Mutations of a nanobody modelled against UPF0125 protein NCTC12871_01173

The target was UPF0125 protein NCTC12871_01173, from Pseudomonadota.

Target sequence: MSDIRITIAYALPKRHFLKSYTVSEGTTVEEAILHSKLLEKFPNIDLHKNKVGIFSRPVTLKDTVNNGDRIEIYRPLLADPREIRRQRAKEQAMNS

Starting nanobody, numbered sequentially along the chain: QVQLVESGGGLVQAGGSLKVSCAASGRITSSNPMAWFRQAPGKEREFVSGIVGGYSAHYADSVKGRFTISRDNTKNTVSLQMDSLKPEDTAVYYCAAAAEFVPPREWARKMDYWGQGTQVTVSS

All structures and binding outcomes described here are computer predictions, not measurements.

The first trial put tryptophan in place of Arg105, in the nanobody's CDR3, and gave a predicted loss. The arginine had formed a salt bridge with the target's Asp3 and rested against Ser24. Tryptophan cannot supply that charge pairing, which may have mattered in this setting, but the mutant could not be placed reliably on the target.

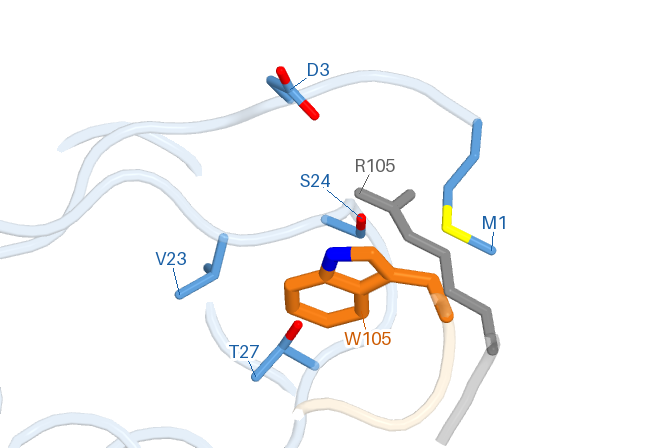
Tryptophan in place of Arg105 near target Asp3 and Ser24, with the old side chain in gray, the new one in orange and target residues in blue. In every panel, a dashed line is a polar contact in that particular model; the text follows the consensus of the predictions, so the two can differ.

Arginine in place of Tyr55, in CDR2, brought a large predicted loss. The tyrosine had lain against the target's Glu30, Leu61 and Lys62 while its backbone hydrogen-bonded to Glu30. No dependable binding mode emerged for the mutant. A flexible, positive side chain was probably a poor substitute for a flat ring beside a leucine and a lysine.

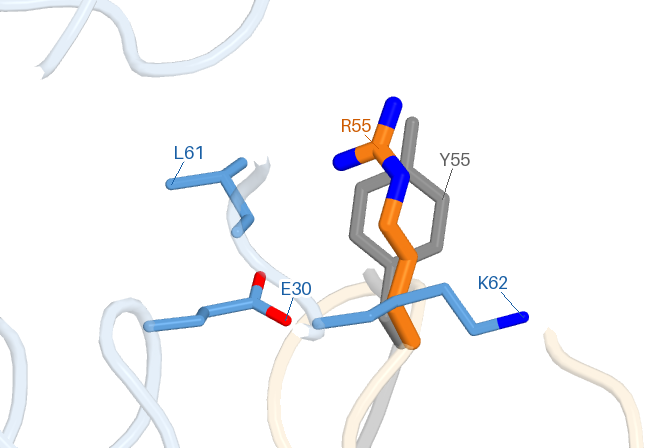
Arginine in place of Tyr55, with target Glu30, Leu61 and Lys62.

With alanine in place of Ser56, also in CDR2, the predicted loss was again large. The serine had hydrogen-bonded to Glu30 and Glu31, two acidic residues on a target helix. Alanine lacks the hydroxyl that such carboxylates can engage, a plausible reason why the complex became uncertain.

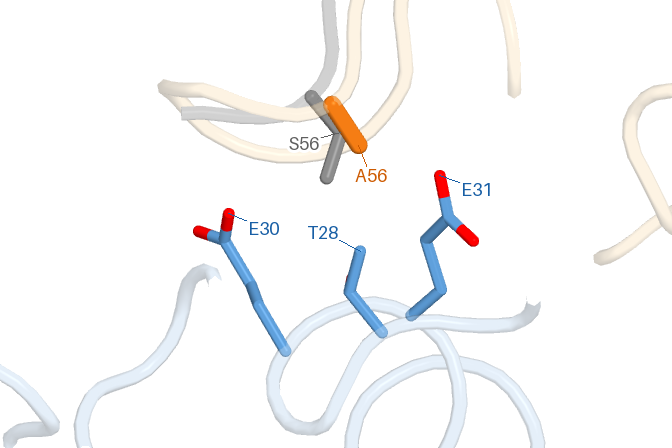
Alanine in place of Ser56, with target Thr28, Glu30 and Glu31.

The fourth trial combined tyrosine in place of Ser30 (CDR1) with proline in place of Val52 (CDR2), for a large predicted loss. The serine had only grazed the target's Leu34, whereas the valine had packed against it. Added bulk or proline's restricted backbone could have been responsible, and without a trustworthy pose neither could be singled out.

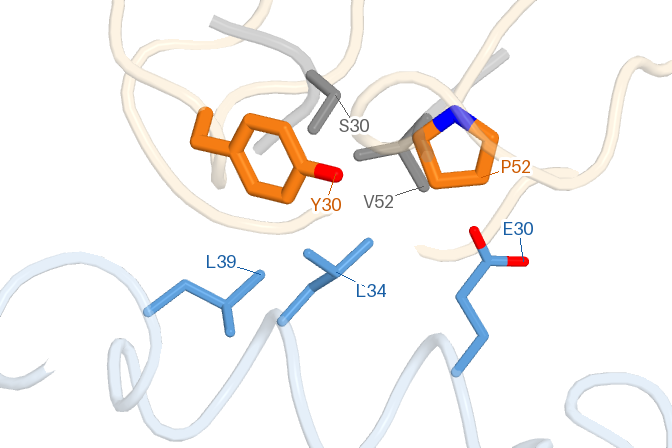
Tyrosine in place of Ser30 and proline in place of Val52, with target Glu30, Leu34 and Leu39.

Phenylalanine in place of Tyr55, together with aspartate in place of Pro104 in CDR3, also produced a large predicted loss and left the binding mode unresolved. The first mutation removed a hydroxyl from the ring beside the target's Leu61 and Lys62. The second put a negative charge where proline had touched the target's Glu31, so repulsion may have contributed.

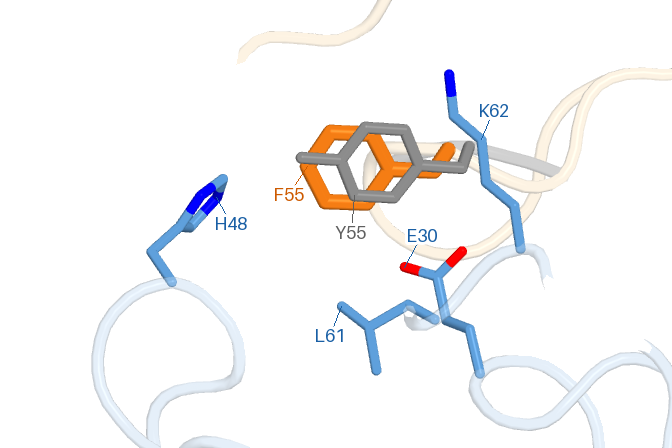
Phenylalanine in place of Tyr55, with target Glu30, His48, Leu61 and Lys62.

Tyrosine in place of Phe101, in CDR3, yielded a predicted gain. The ring still packed against Leu34 and His35 of the target helix, and the added hydroxyl hydrogen-bonded to the backbone of Glu31. The mutation thus appeared to add a polar anchor without sacrificing packing. This variant replaced the starting design as the running best.

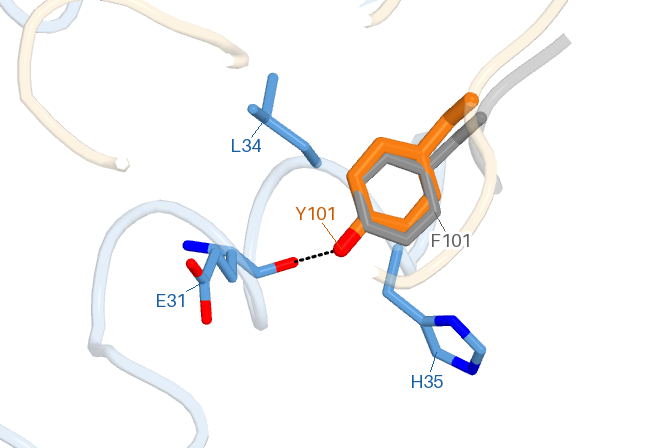
Tyrosine in place of Phe101, with target Glu31, Leu34 and His35.

The seventh trial paired isoleucine in place of Val52 with phenylalanine in place of Tyr101, and the result was a predicted loss. Isoleucine met the target's Leu34 as valine had, while phenylalanine kept the ring contacts but gave up the bond to the Glu31 backbone. This agreed with a useful role for the hydroxyl, although the isoleucine may also have carried a cost.

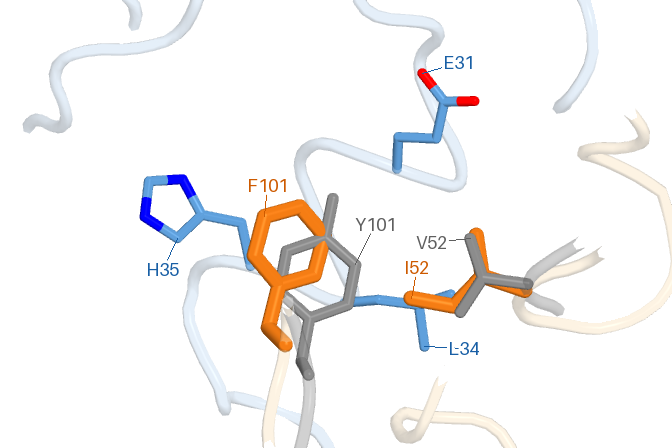
Isoleucine in place of Val52 and phenylalanine in place of Tyr101, with target Glu31, Leu34 and His35.

Tryptophan in place of Arg105, now tested on the Tyr101 background, led to a large predicted loss. Here the arginine had both hydrogen-bonded to and packed against the target's Ser24. The mutant had no well-defined position on the target, suggesting that the rigid indole could not take over that role with the loops as they then stood.

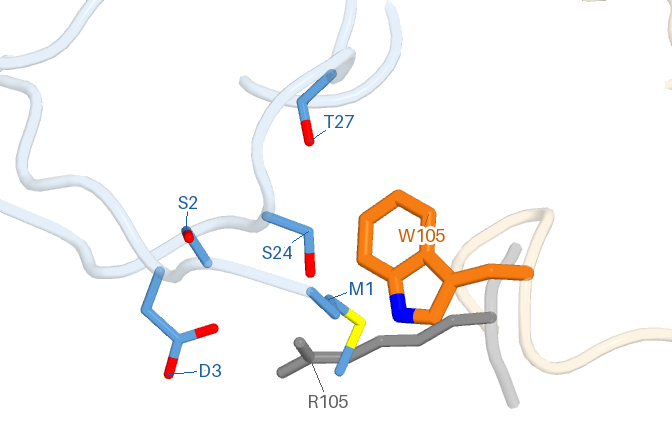
Tryptophan in place of Arg105, with target Met1, Asp3, Ser24 and Thr27.

Tyrosine in place of Pro103, in CDR3, likewise caused a large predicted loss. The proline had only brushed the target's His35, so lost contacts explained little, and the mutant gave no reliable complex. Proline may have helped to shape the loop, or there may have been too little room for tyrosine.

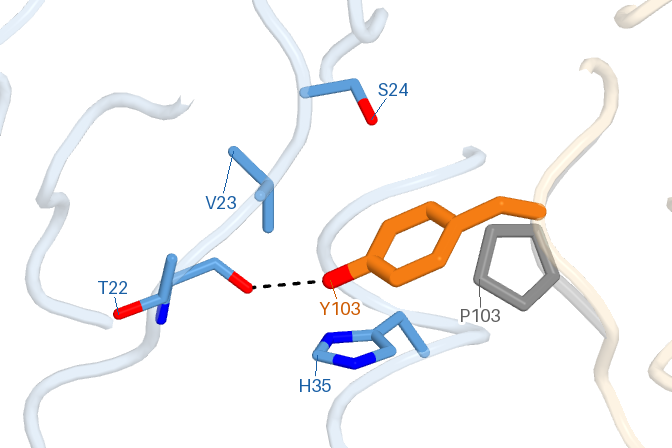
Tyrosine in place of Pro103, with target Thr22, Val23, Ser24 and His35.

For threonine in place of Ser56, the outcome was a predicted loss. In the running best, the serine hydrogen-bonded to the target's Glu30 and sat against Glu31. Threonine retained a hydroxyl, yet its pose was uncertain, perhaps because the extra methyl group crowded the site or turned the hydroxyl away.

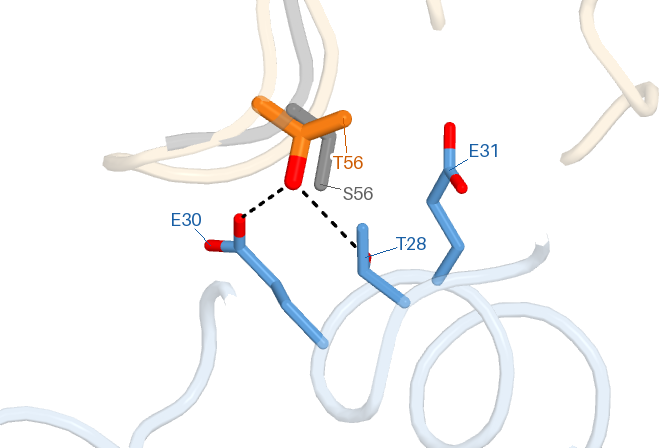
Threonine in place of Ser56, with target Thr28, Glu30 and Glu31.

Phenylalanine in place of Pro104 gave a predicted gain. Whereas proline had touched the target's Glu31, the phenyl ring lay across Ser24, Gly26 and Thr27, where a strand runs into a loop. These small residues probably offered an accessible surface for a flat side chain. The nanobody's Val52 and His58 also gained packing against Glu31. Phe104 joined Tyr101 in the running best.

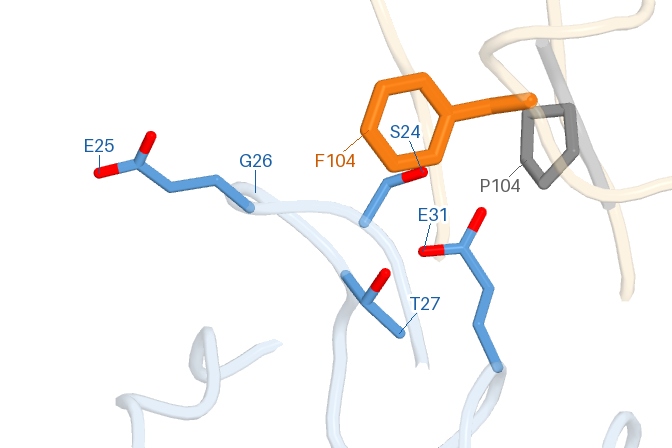
Phenylalanine in place of Pro104, with target Ser24, Gly26, Thr27 and Glu31.

A trial of glycine in place of Ser56 ended in a large predicted loss, with no credible placement of the nanobody. The serine had by then been hydrogen-bonding to the target's Thr28 as well as Glu30. Taken with alanine and threonine, this suggested that the position needed both a hydroxyl and a small, unbranched side chain.

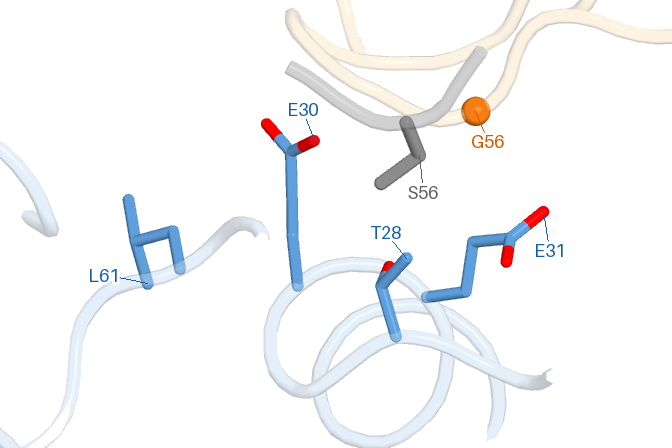
Glycine in place of Ser56, with target Thr28, Glu30, Glu31 and Leu61.

Histidine in place of Tyr101 and valine in place of Phe104 together incurred a large predicted loss. Both shortened side chains that had reached the target, the tyrosine at Glu31, Leu34 and His35 and the phenylalanine at Ser24, Gly26 and Thr27. Reduced coverage was a reasonable explanation, but the uncertain complex did not show which mutation mattered more.

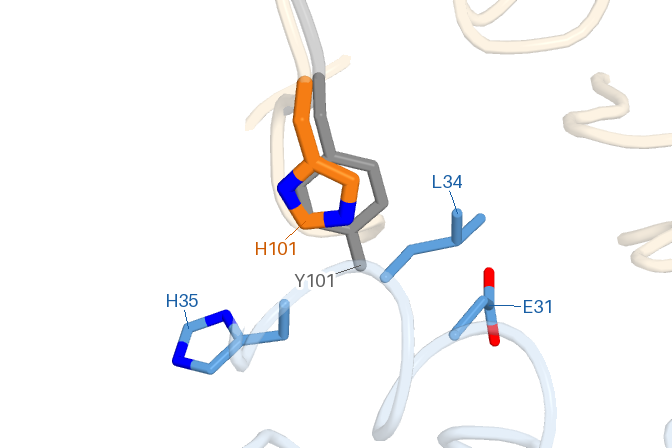
Histidine in place of Tyr101, laid onto the earlier design's pose, with target Glu31, Leu34 and His35.

The next trial joined lysine in place of Tyr55 to histidine in place of Tyr101, again with a large predicted loss and no dependable pose. Lysine removed the ring from the target's Leu61 and brought a like charge toward Lys62, much as arginine had. Histidine may have been too short to reach the Glu31 backbone. Their separate effects remained unknown.

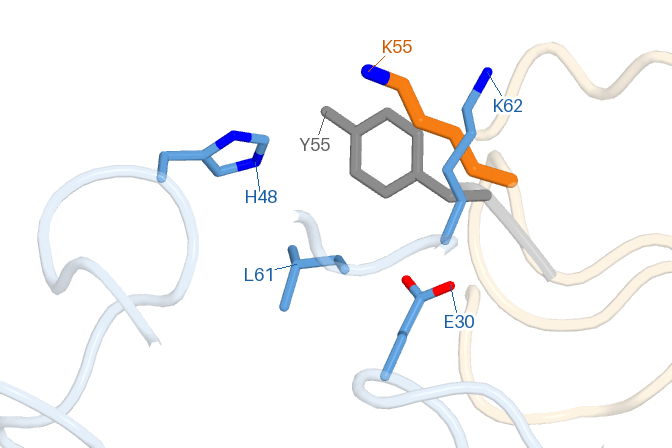
Lysine in place of Tyr55, laid onto the earlier design's pose, with target Glu30, His48, Leu61 and Lys62.

Tested alone, phenylalanine in place of Tyr55 produced a predicted loss. It kept the backbone bond to the target's Glu30 and the existing packing, and also touched His48. Elsewhere, however, the nanobody's His58 lost its packing on Glu31, and Phe104 drew away from Ser24 and Gly26. The tyrosine hydroxyl may therefore have helped to orient the whole nanobody, although the local contacts did not show how.

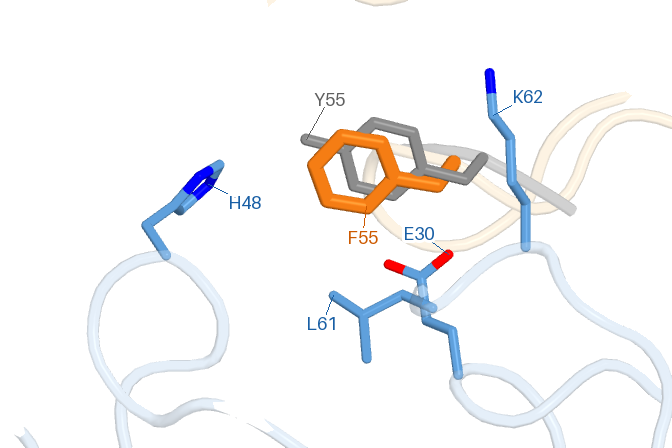
Phenylalanine in place of Tyr55, with target Glu30, His48, Leu61 and Lys62.

Glutamate in place of Gly54, in CDR2, combined with tryptophan in place of Arg105, gave a predicted gain. The glutamate preserved the backbone bond to the target's Glu30 and added a hydrogen bond and packing with His48, a suitable partner for a carboxylate. The arginine had by this stage only packed against the target's Met1 and Ser24, whereas tryptophan covered Val23, Ser24 and His35. Its different fate from the earlier trials could have reflected the neighboring Phe104, the accompanying glutamate, or both. Neither mutation could be credited alone, and both entered the running best.

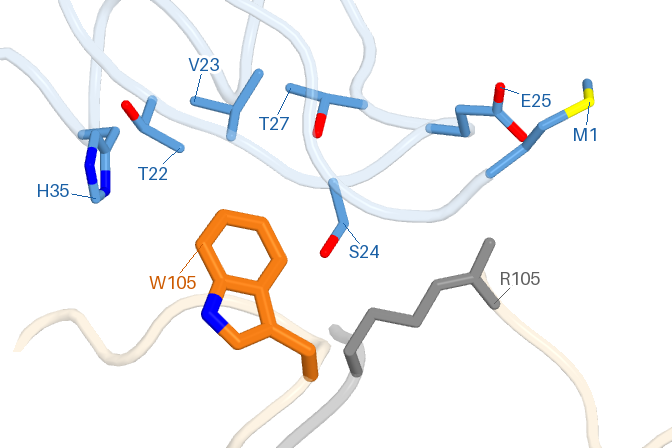
Tryptophan in place of Arg105, with target Met1, Val23, Ser24 and His35.

Lysine in place of Arg109, in CDR3, left predicted binding essentially unchanged. Neither side chain made lasting contact with the target, and the positive charge was conserved. The nanobody's Phe104 picked up a contact with the target's Met1 without evident benefit, and Arg109 was retained.

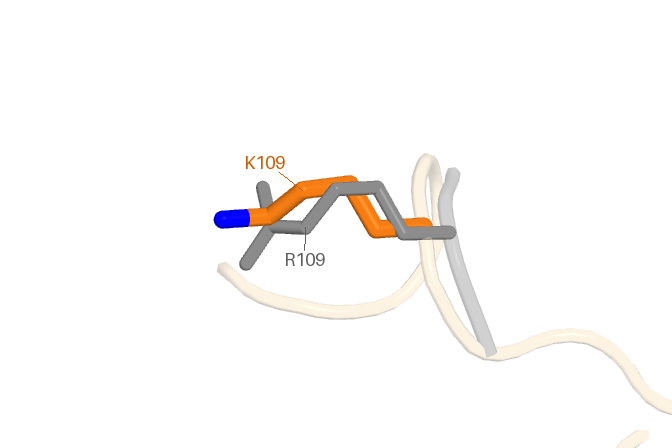
Lysine in place of Arg109, with no target residue near enough to be drawn.

Proline in place of Phe104, along with serine in place of Trp105, resulted in a large predicted loss. Proline returned to the target's Glu31, leaving the surface from Ser24 to Thr27, and serine only skimmed Met1 and Ser24. The nanobody's Val52 shifted from Glu31 to Leu34, and His58 no longer packed on Glu31. The two rings thus seemed to matter, at least jointly, for covering the strand and seating CDR2.

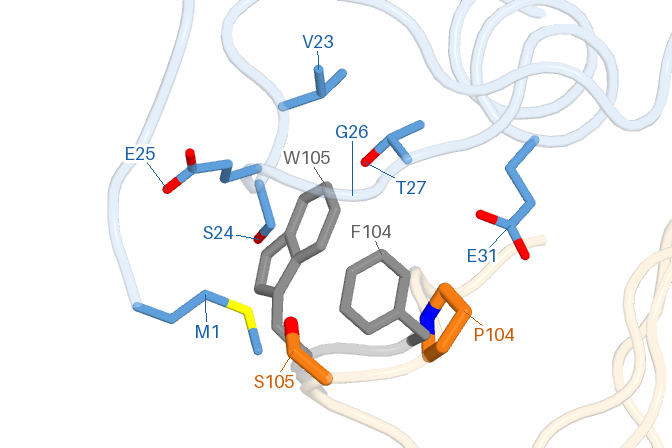
Proline in place of Phe104 and serine in place of Trp105, with target Val23, Ser24, Gly26, Thr27 and Glu31.

Asparagine in place of Gly53, in CDR2, gave a large predicted loss. The glycine had made only marginal contact with the target's Glu30, and the mutant could not be positioned with confidence. The contacts did not explain this, though the loop may have needed glycine's small size or backbone freedom.

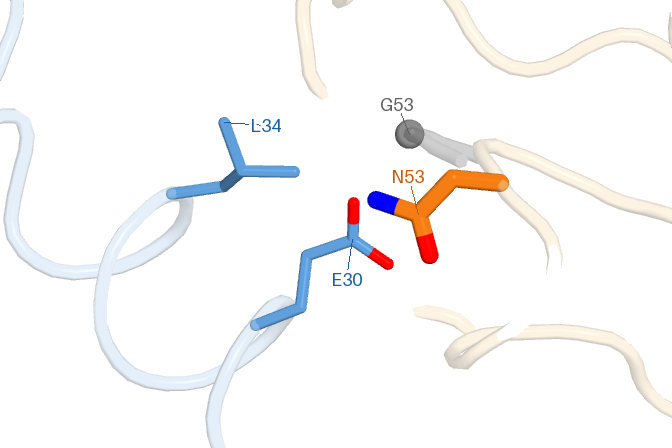
Asparagine in place of Gly53, laid onto the earlier design's pose, with target Glu30 and Leu34.

The best design overall came from the sixteenth trial and carried Glu54, Tyr101, Phe104 and Trp105. It showed a large predicted gain over the start, with an interface modelled at moderate confidence.

Final nanobody: QVQLVESGGGLVQAGGSLKVSCAASGRITSSNPMAWFRQAPGKEREFVSGIVGEYSAHYADSVKGRFTISRDNTKNTVSLQMDSLKPEDTAVYYCAAAAEYVPFWEWARKMDYWGQGTQVTVSS

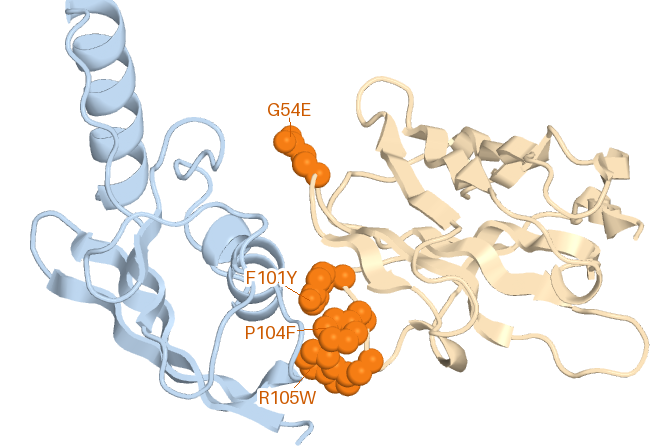
The final complex, with the target in pale blue, the nanobody in pale orange and side chains that differ from the start as orange spheres.

Overall, the predictions favored a nanobody that held the target's helix with hydrogen bonds from CDR2 and covered the adjoining surface with aromatic rings from CDR3. In CDR2, they favored serine at 56 for the target's Thr28 and Glu30, and tyrosine at 55 against Glu30, Leu61 and Lys62, with Val52 and His58 meeting Glu31. In CDR3, they favored tyrosine at 101 over Leu34 and His35, although its bond to the Glu31 backbone was not evident in the final model, and phenylalanine at 104 across Ser24, Gly26 and Thr27. Glutamate at 54, facing His48, and tryptophan at 105, over Val23, Ser24 and His35, were supported only as a pair and with Phe104 present. The predictions argued against positive charge or loss of the hydroxyl at 55, any tested replacement of Ser56, shrinking the CDR3 rings, and adding bulk at Gly53 or Pro103, even though those two residues made little contact when tested.